Researcher: The target is a DUF3757 domain-containing protein from Alphaproteobacteria, and the site spans strands and their neighbouring helices and loops.

Target sequence: MLKLLSSATFVTLLALSSPVMANPFFGGPNEASCVTAADASAKQYEHEQKIIWGKMGGSIQEFKQQRYFVSSRGQCLLDVKFKIAQKGRVVTTRYLVDAFERRIYGTFYDVGNSNARPLTCNYGVNFNEAGQCANESEFESVIAQLVN

Starting minibinder, 94 residues: NEKLYNYFLQIYQQNLMPMAFIALKTADDPDDFEKKLYEYFDELVKKLEVLFIEKAKKGGLPDMTEEEYLEEFEELRDQMYENFEEILEFFLDD

In silico complex, binder last:
């Protein structure tokens, strides 16, 4: 009966041994946590884009999302794409997001001007990974490389 | 040099929409929105200048003066300004 008075310690140990809390490698990225993080991120982006483009006289016509769990790097990547009808044109805004870090990893922004070049097309957060892209196909190729 | 430019250009571009969202949420009217967005852009550019010079020095060009590093950043700043002005045209209601 060494520690009947250690009931608080015993309760603490039981709380730590719960299936979610007892894992000694807490916060290890996995597919389930990626689903949760990506869903929350996608909802936040949709909310913010509705506000931004609503203020700019636009309306979202299309919202697409794709989640990728990259187990080799413990990354949760989210590709969110919006098509906005605004002032007689279709604006495309697209973000590649690290959903665990809550950080933009790439952006694509095209307003369909006559030059057919995007206003932004970029990727990466590290000096050695960062780059510019020329069009949406190249942006998509970068995503394909990152999720493999 | 191009790798350095691309790295800082993407930082600017990835912060642009977050800055616009914050400005839209906090602005009292369209004039206040434009003012706030310019202020945020100017603040970002100042921070990027400091980081650019630090990164360029670490990149193995130790025989360049601070003035020479700043001249390199001037070209990047011009690119950011042109991009910013082009995008701002689509944000403002004309």
């Amino acid at each position: 009966m060494l520690k009947l008075l250690s009931s608080a310690t015993f309760v603490t140990l039981l709380a730590l041994s719960s299936p979610v809390m007892a894992n000694p490698f807490f916060g290890g990225p996995n597919e389930a946590s990626c689903v949760t993080a990506a869903d929350a991120s996608a909802k936040q982006y949709e909310h913010e884009q509705k506000i931004i483009w609503g203020k700019m006289g636009g309306s979202i016509q299309e919202f697409k999302q794709q989640r990728y769990f990259v187990s080799s790097r413990g990354q949760c990547l989210l590709d969110v794409k919006f098509k906005i009808a605004q002032k007689g044109r279709v604006v495309t805004t697209r973000y590649l997001v690290d959903a665990f870090e809550r950080r933009i990893y790439g952006t694509f922004y095209d307003v369909g001007n006559s030059n057919a070049r995007p206003l932004t097309c970029n990727y990466g957060v590290n000096f050695n990974e960062a780059g510019q892209c020329a069009n949406e196909s190249e942006f998509e190729s970068v995503i394909a490389q990152l999720v493999n | 040099n191009e790798k350095l430019y691309n790295y800082f250009l993407q930082i600017y571009q990835q912060n642009l929409m977050p800055m616009a969202f914050i400005a839209l949420k906090t602005a009292d009217d369209p004039d206040d929105f434009e003012k706030k967005l310019y202020e945020y852009f100017d603040e970002l550019v100042k921070k990027l200048e400091v980081l650019f010079i630090e990164k360029a020095k670490k990149g193995g060009l130790p025989d360049m003066t601070e003035e020479e590093y700043l001249e390199e950043f001037e070209e990047l700043r011009d690119q950011m300004y042109e991009n910013f002005e082009e995008i701002l045209e689509f944000f403002l209601d004309d």

How do they meet?

Modeller: All structures and binding outcomes here are predictions, not measurements. The binder's first helix runs from target Phe127, past Asn122, to Ile52, while its third helix lies against target Tyr109 and Leu119. Each mutant is made from and compared with the reference, the best design so far, and only improvements carry forward.

Researcher: What does Gln10→His do in the first helix?

Modeller: The modelled interface deteriorates sharply. Glutamine rests against target Asn122 and Ala130; histidine hydrogen-bonds to Asn122 and the Gly124 backbone. However, the binder shifts and loses contacts elsewhere, suggesting that the rigid ring is hard to accommodate.

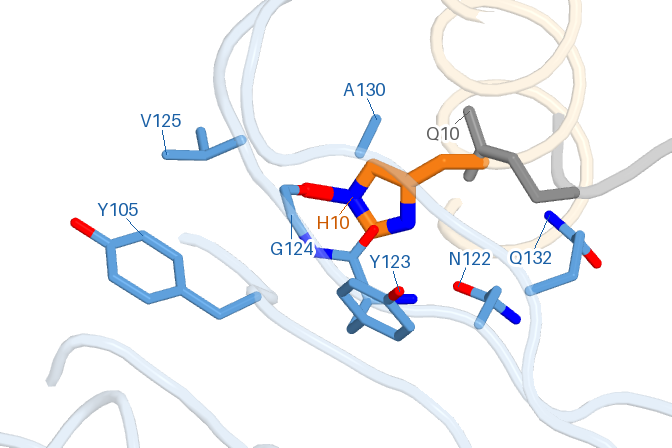
Gln10→His, with the old side chain gray, the new one orange, and target residues, including Asn122 and Gly124, blue. These views use one predicted model apiece and draw its polar contacts as dashes; only those that persist from model to model count as bonds in the text.

Researcher: And Phe21→Leu, further along that helix?

Modeller: Predicted affinity is higher, and this becomes the reference. Leucine keeps contact with target Glu48 and Ile52 but gives up Ile51, while binder Phe91 gains Ile52. A smaller hydrophobic side chain may let the surfaces settle together.

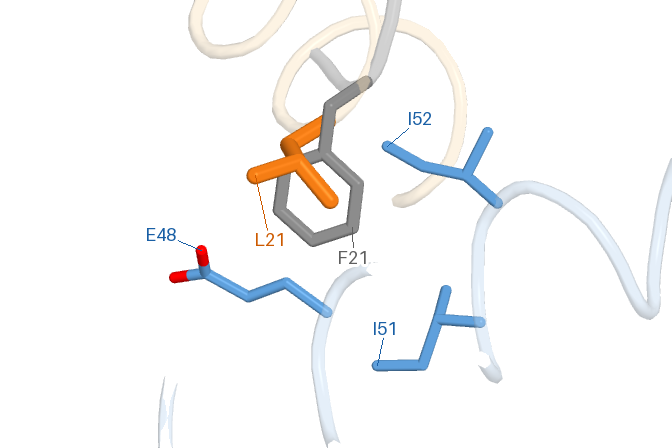
Phe21→Leu beside target Glu48, Ile51 and Ile52.

Researcher: What about Pro18→Asn in the first helix with Lys55→Tyr in the second?

Modeller: Predicted affinity is much lower. Position 18 still only grazes target Ile104, and position 55 still meets target Phe127. The binder shifts, but these local contacts explain little, and neither replacement can be singled out.

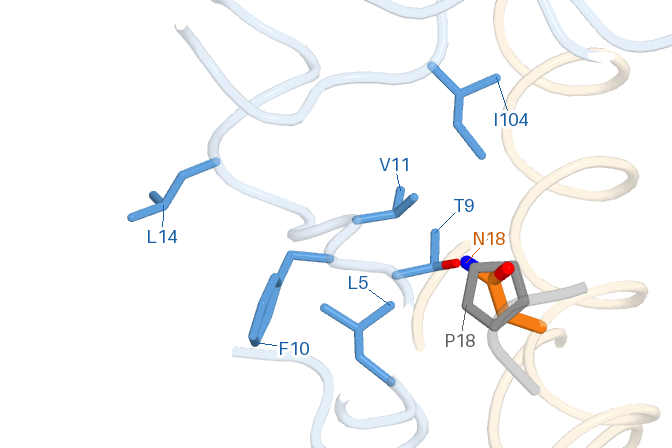
Pro18→Asn with target Phe10, Val11 and Ile104.

Researcher: Gln13→Ser, together with Asp93→Gly in the tail?

Modeller: The pair is expected to reduce affinity greatly. Serine keeps the hydrogen bond to target Asn122 but loses Gln132 and Thr120, and glycine removes a salt bridge to target Arg89. Either loss could matter, and the pose also moves.

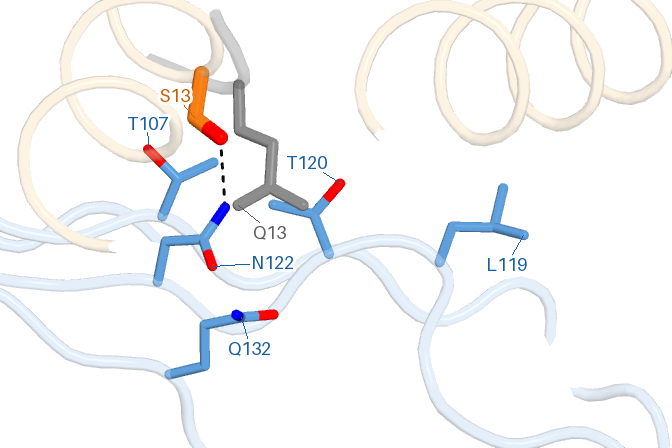
Gln13→Ser near target Thr120, Asn122 and Gln132.

Researcher: How does Phe90→Ser fare in the third helix?

Modeller: The modelled interface improves, so Ser90 joins Leu21 in the reference. Phenylalanine lies against target Arg89, Val111 and Leu119. Serine instead hydrogen-bonds to Tyr109, and binder Phe91 gains a backbone hydrogen bond to target Gln86. A small polar group apparently suits this spot better than a bulky ring.

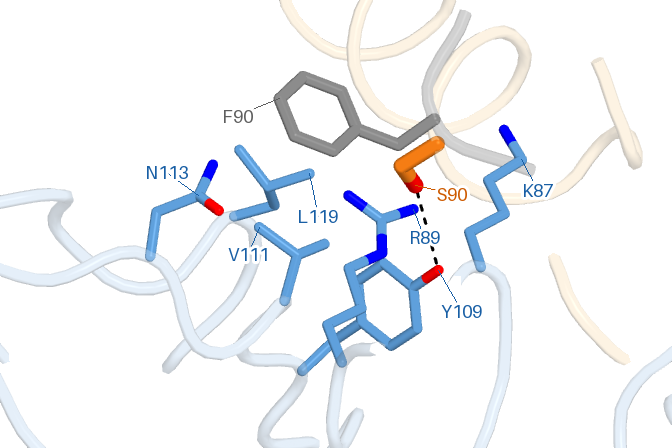
Phe90→Ser among target Arg89, Tyr109, Val111 and Leu119.

Researcher: What follows from Lys47→Glu in the second helix?

Modeller: Predicted affinity is lower. Lysine touches target Phe10, whereas glutamate meets target Ile51, Ile52 and Lys55 in a different binding pose. With the whole binder repositioned, no single contact explains the result.

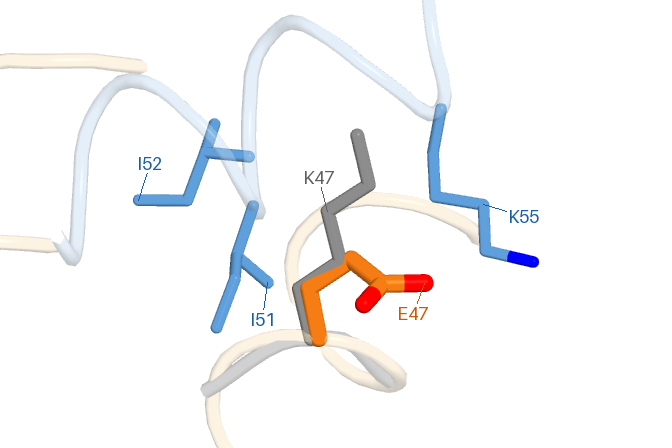
Lys47→Glu near target Ile51, Ile52 and Lys55, with the old binder laid onto the new pose.

Researcher: And Lys47→Tyr combined with Lys3→Met?

Modeller: The modelled interface deteriorates. Tyrosine finds no lasting partner, and methionine keeps target Phe127 but loses lysine's hydrogen bond to Asn128. Methionine's side chain cannot donate that bond, though either replacement could be responsible.

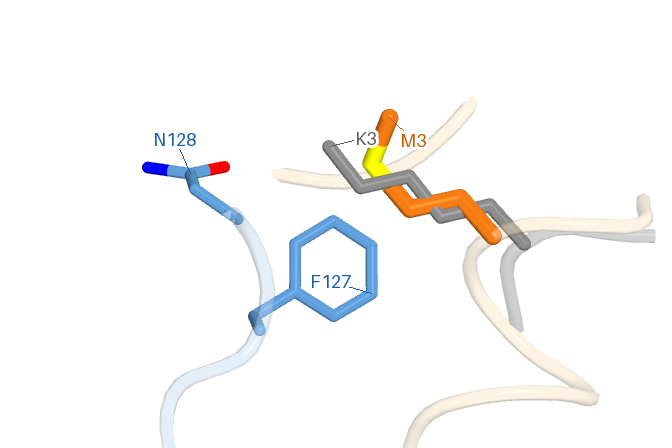
Lys3→Met beside target Phe127 and Asn128.

Researcher: What about Tyr7→Phe in the first helix with Ile87→Leu in the third?

Modeller: This mutant is expected to reduce affinity. Position 7 retains target Asn126 and Phe127 and adds Ala130; position 87 retains Tyr109 and Leu119. Yet the pose shifts and binder Phe91 loses contacts, so even similar side chains may alter the fit elsewhere.

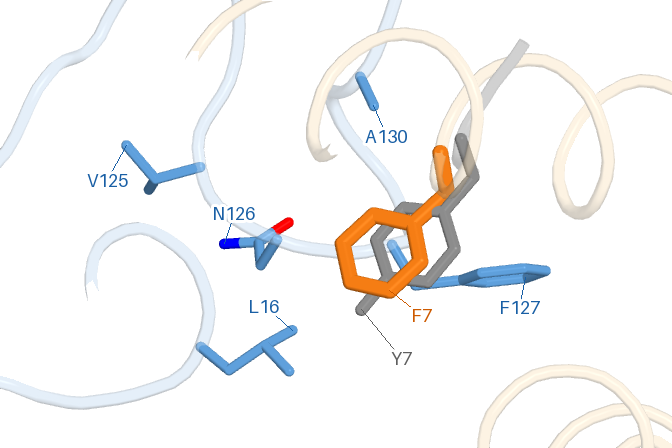
Tyr7→Phe beside target Asn126, Phe127 and Ala130.

Researcher: Leu4→Met with Asn83→Gln, in those same helices?

Modeller: Predicted affinity is lower. Methionine engages target Phe127 more fully than leucine, but glutamine loses asparagine's hydrogen bond to the target Leu119 backbone. The longer side chain may misplace its amide, although that effect is not isolated.

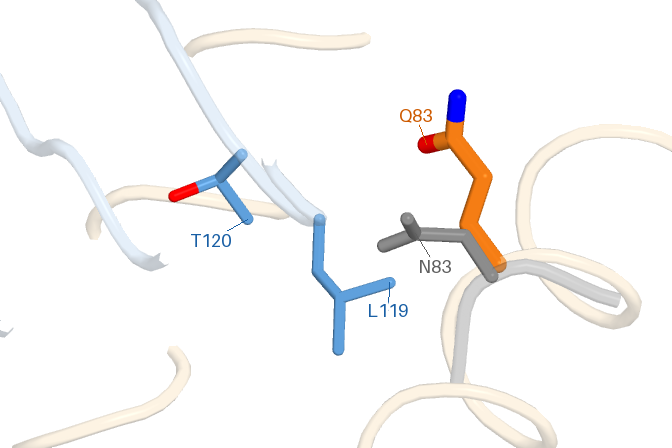
Asn83→Gln near target Leu119 and Thr120.

Researcher: What does Tyr7→Glu do?

Modeller: The modelled interface deteriorates markedly. Glutamate still touches target Phe127 but loses Asn126, and in the shifted pose binder Gln13 loses its bond to target Gln132. A carboxylate is probably a poor substitute for a broad aromatic surface here.

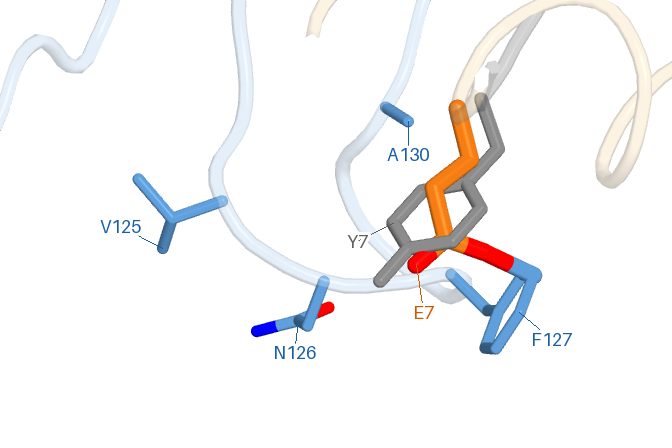
Tyr7→Glu beside target Asn126 and Phe127.

Researcher: And Gln10→Lys?

Modeller: Predicted affinity is essentially unchanged, so the reference keeps glutamine. Lysine preserves the contacts with target Asn122 and Ala130 and bonds to the Gly124 backbone, while binder Gln14 loses its own bond there. The gains and losses may cancel.

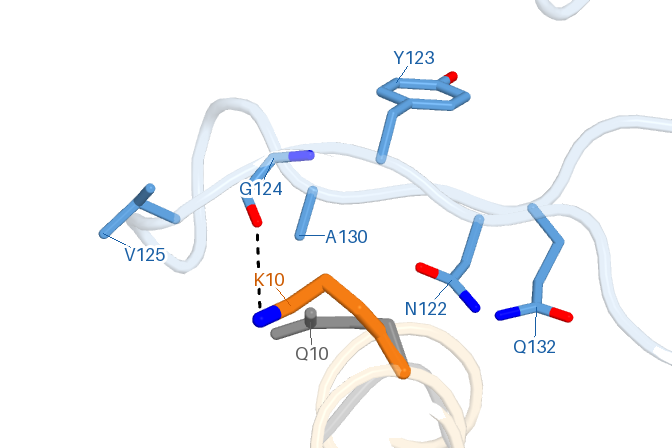
Gln10→Lys near target Asn122, Gly124 and Ala130.

Researcher: How about Tyr7→Asn with Asn15→Tyr, both in the first helix?

Modeller: Together they are expected to reduce affinity substantially. Asn7 bonds to the target Phe127 backbone but loses Asn126, and the binder shifts. Position 15 goes from brushing target Phe10 and Leu14 to having no stable partner. Losing the ring at position 7 is a plausible cause, as with glutamate.

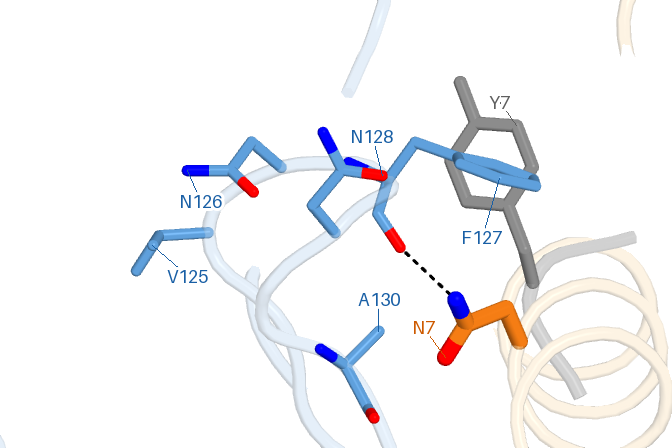
Tyr7→Asn beside target Asn126, Phe127 and Asn128.

Researcher: What happens with Phe33→Lys in the second helix?

Modeller: Predicted affinity is far lower. Phenylalanine sits against target Met56, while lysine instead hydrogen-bonds to the backbone of target Lys55. That bond seemingly cannot repay the lost hydrophobic packing, and contacts along the binder's first helix also rearrange.

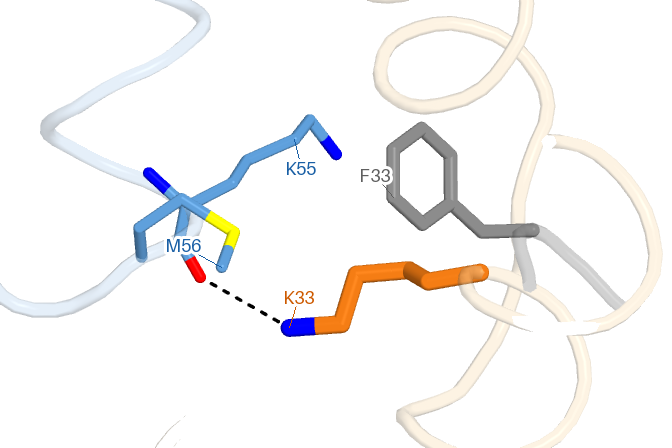
Phe33→Lys beside target Lys55 and Met56.

Researcher: And Gln10→His paired with Asn15→Tyr?

Modeller: The modelled interface deteriorates severely. Histidine gives up target Ala130 and bonds to Asn122 and the backbones of Ile104 and Gly124, while tyrosine makes no persistent contact. As with histidine alone, the binder shifts, so new local bonds may come at their neighbours' expense.

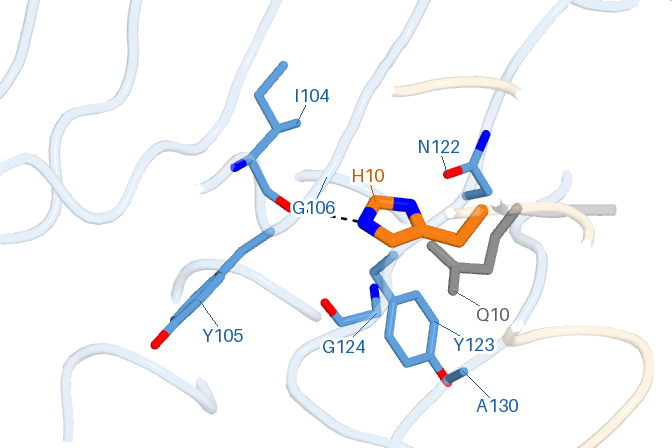
Gln10→His among target Ile104, Asn122 and Gly124.

Researcher: What about Gln13→Asn alone?

Modeller: Predicted affinity is much lower. Glutamine hydrogen-bonds to target Asn122 and Gln132, whereas asparagine merely touches Asn122. The amide is the same but the side chain is one carbon shorter, which suggests that reach matters.

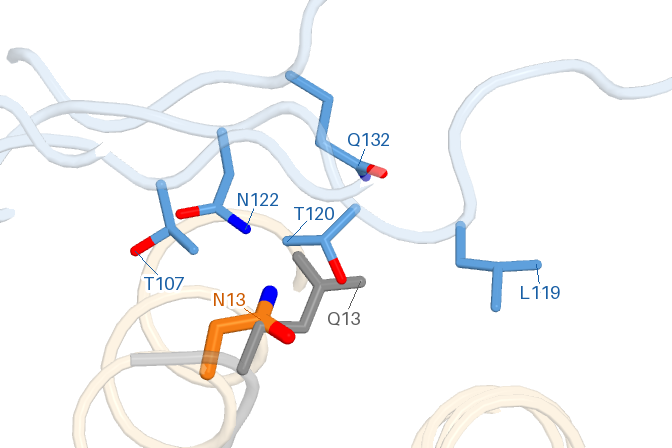
Gln13→Asn near target Thr120, Asn122 and Gln132.

Researcher: Leu21→Phe with Leu24→Lys, near the first helix's end?

Modeller: The combination is expected to reduce affinity. Both leucines contact target Ile52. The mutant adopts another pose, with Phe21 against target Tyr109, Val111 and Ala116, and Lys24 unengaged. Added bulk, added charge or both may disfavor the original hydrophobic patch.

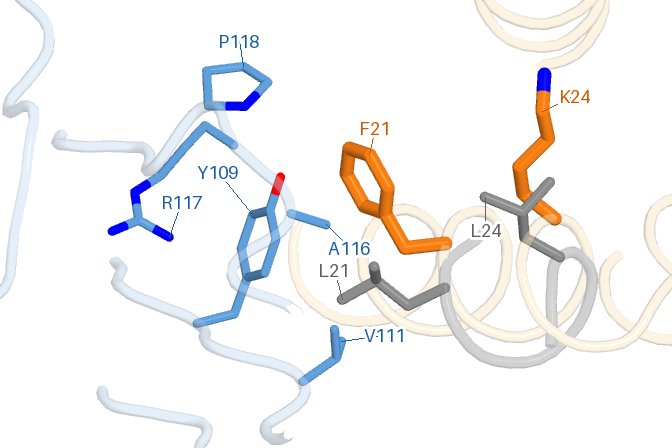
Leu21→Phe and Leu24→Lys with target Tyr109, Val111 and Ala116, the old binder laid onto the new pose.

Researcher: And Leu24→Ala with Leu92→Phe, at the third helix's end?

Modeller: This pair is expected to enhance affinity and becomes the reference. Position 24 trades target Ile52 for Ile51 and adds a backbone hydrogen bond to target Lys55, while binder Ala20, Leu21 and Lys25 gain contacts on those isoleucines. Phe92 keeps leucine's contacts with target Met56 and Lys87. Alanine may allow a closer approach, but the credit belongs to the pair.

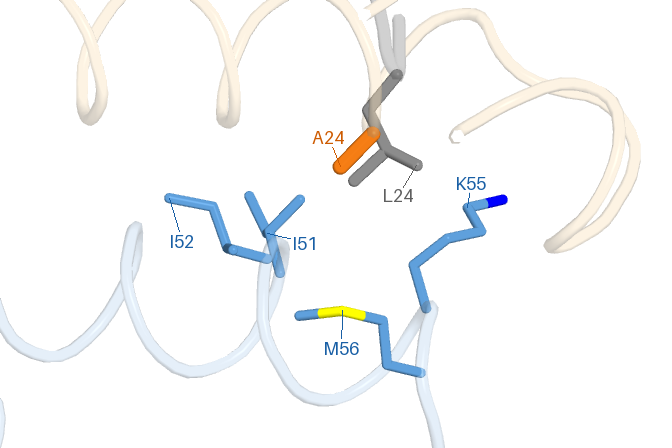
Leu24→Ala beside target Ile51, Ile52 and Lys55.

Researcher: Which design is best overall?

Modeller: The one carrying Phe21→Leu, Leu24→Ala, Phe90→Ser and Leu92→Phe. Its interface is modelled with confidence, and its predicted affinity is far higher than the starting design's.

Final sequence: NEKLYNYFLQIYQQNLMPMALIAAKTADDPDDFEKKLYEYFDELVKKLEVLFIEKAKKGGLPDMTEEEYLEEFEELRDQMYENFEEILESFFDD

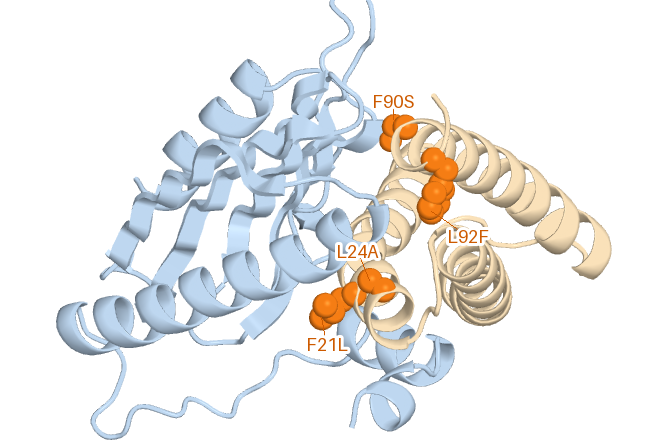
The final complex, with the target pale blue, the binder pale orange, and side chains that differ from the start as orange spheres.

Researcher: What does this target want from a binder?

Modeller: Around target Asn122, the predictions favor long, flexible polar side chains: binder Gln13 bridging to target Gln132, and glutamine or lysine at position 10. Binder Gln14 shares this network, though it is never varied. They also favor Tyr7 against target Phe127, and Phe33 against target Met56.

Target Ile51 and Ile52 appear to prefer modest hydrophobic groups: Leu21 and Ala24, the latter supported only alongside Phe92. Position 90 does better as a small serine that bonds to target Tyr109. The hydrogen bonds from binder Lys3 and Asn83 look worth keeping, although that evidence comes from paired replacements.

The predictions disfavor histidine at binder position 10, shorter side chains at 13, losing the ring at 7, lysine at 33 and glutamate at 47. Throughout, they favor preserving the overall pose over gaining local contacts that displace it.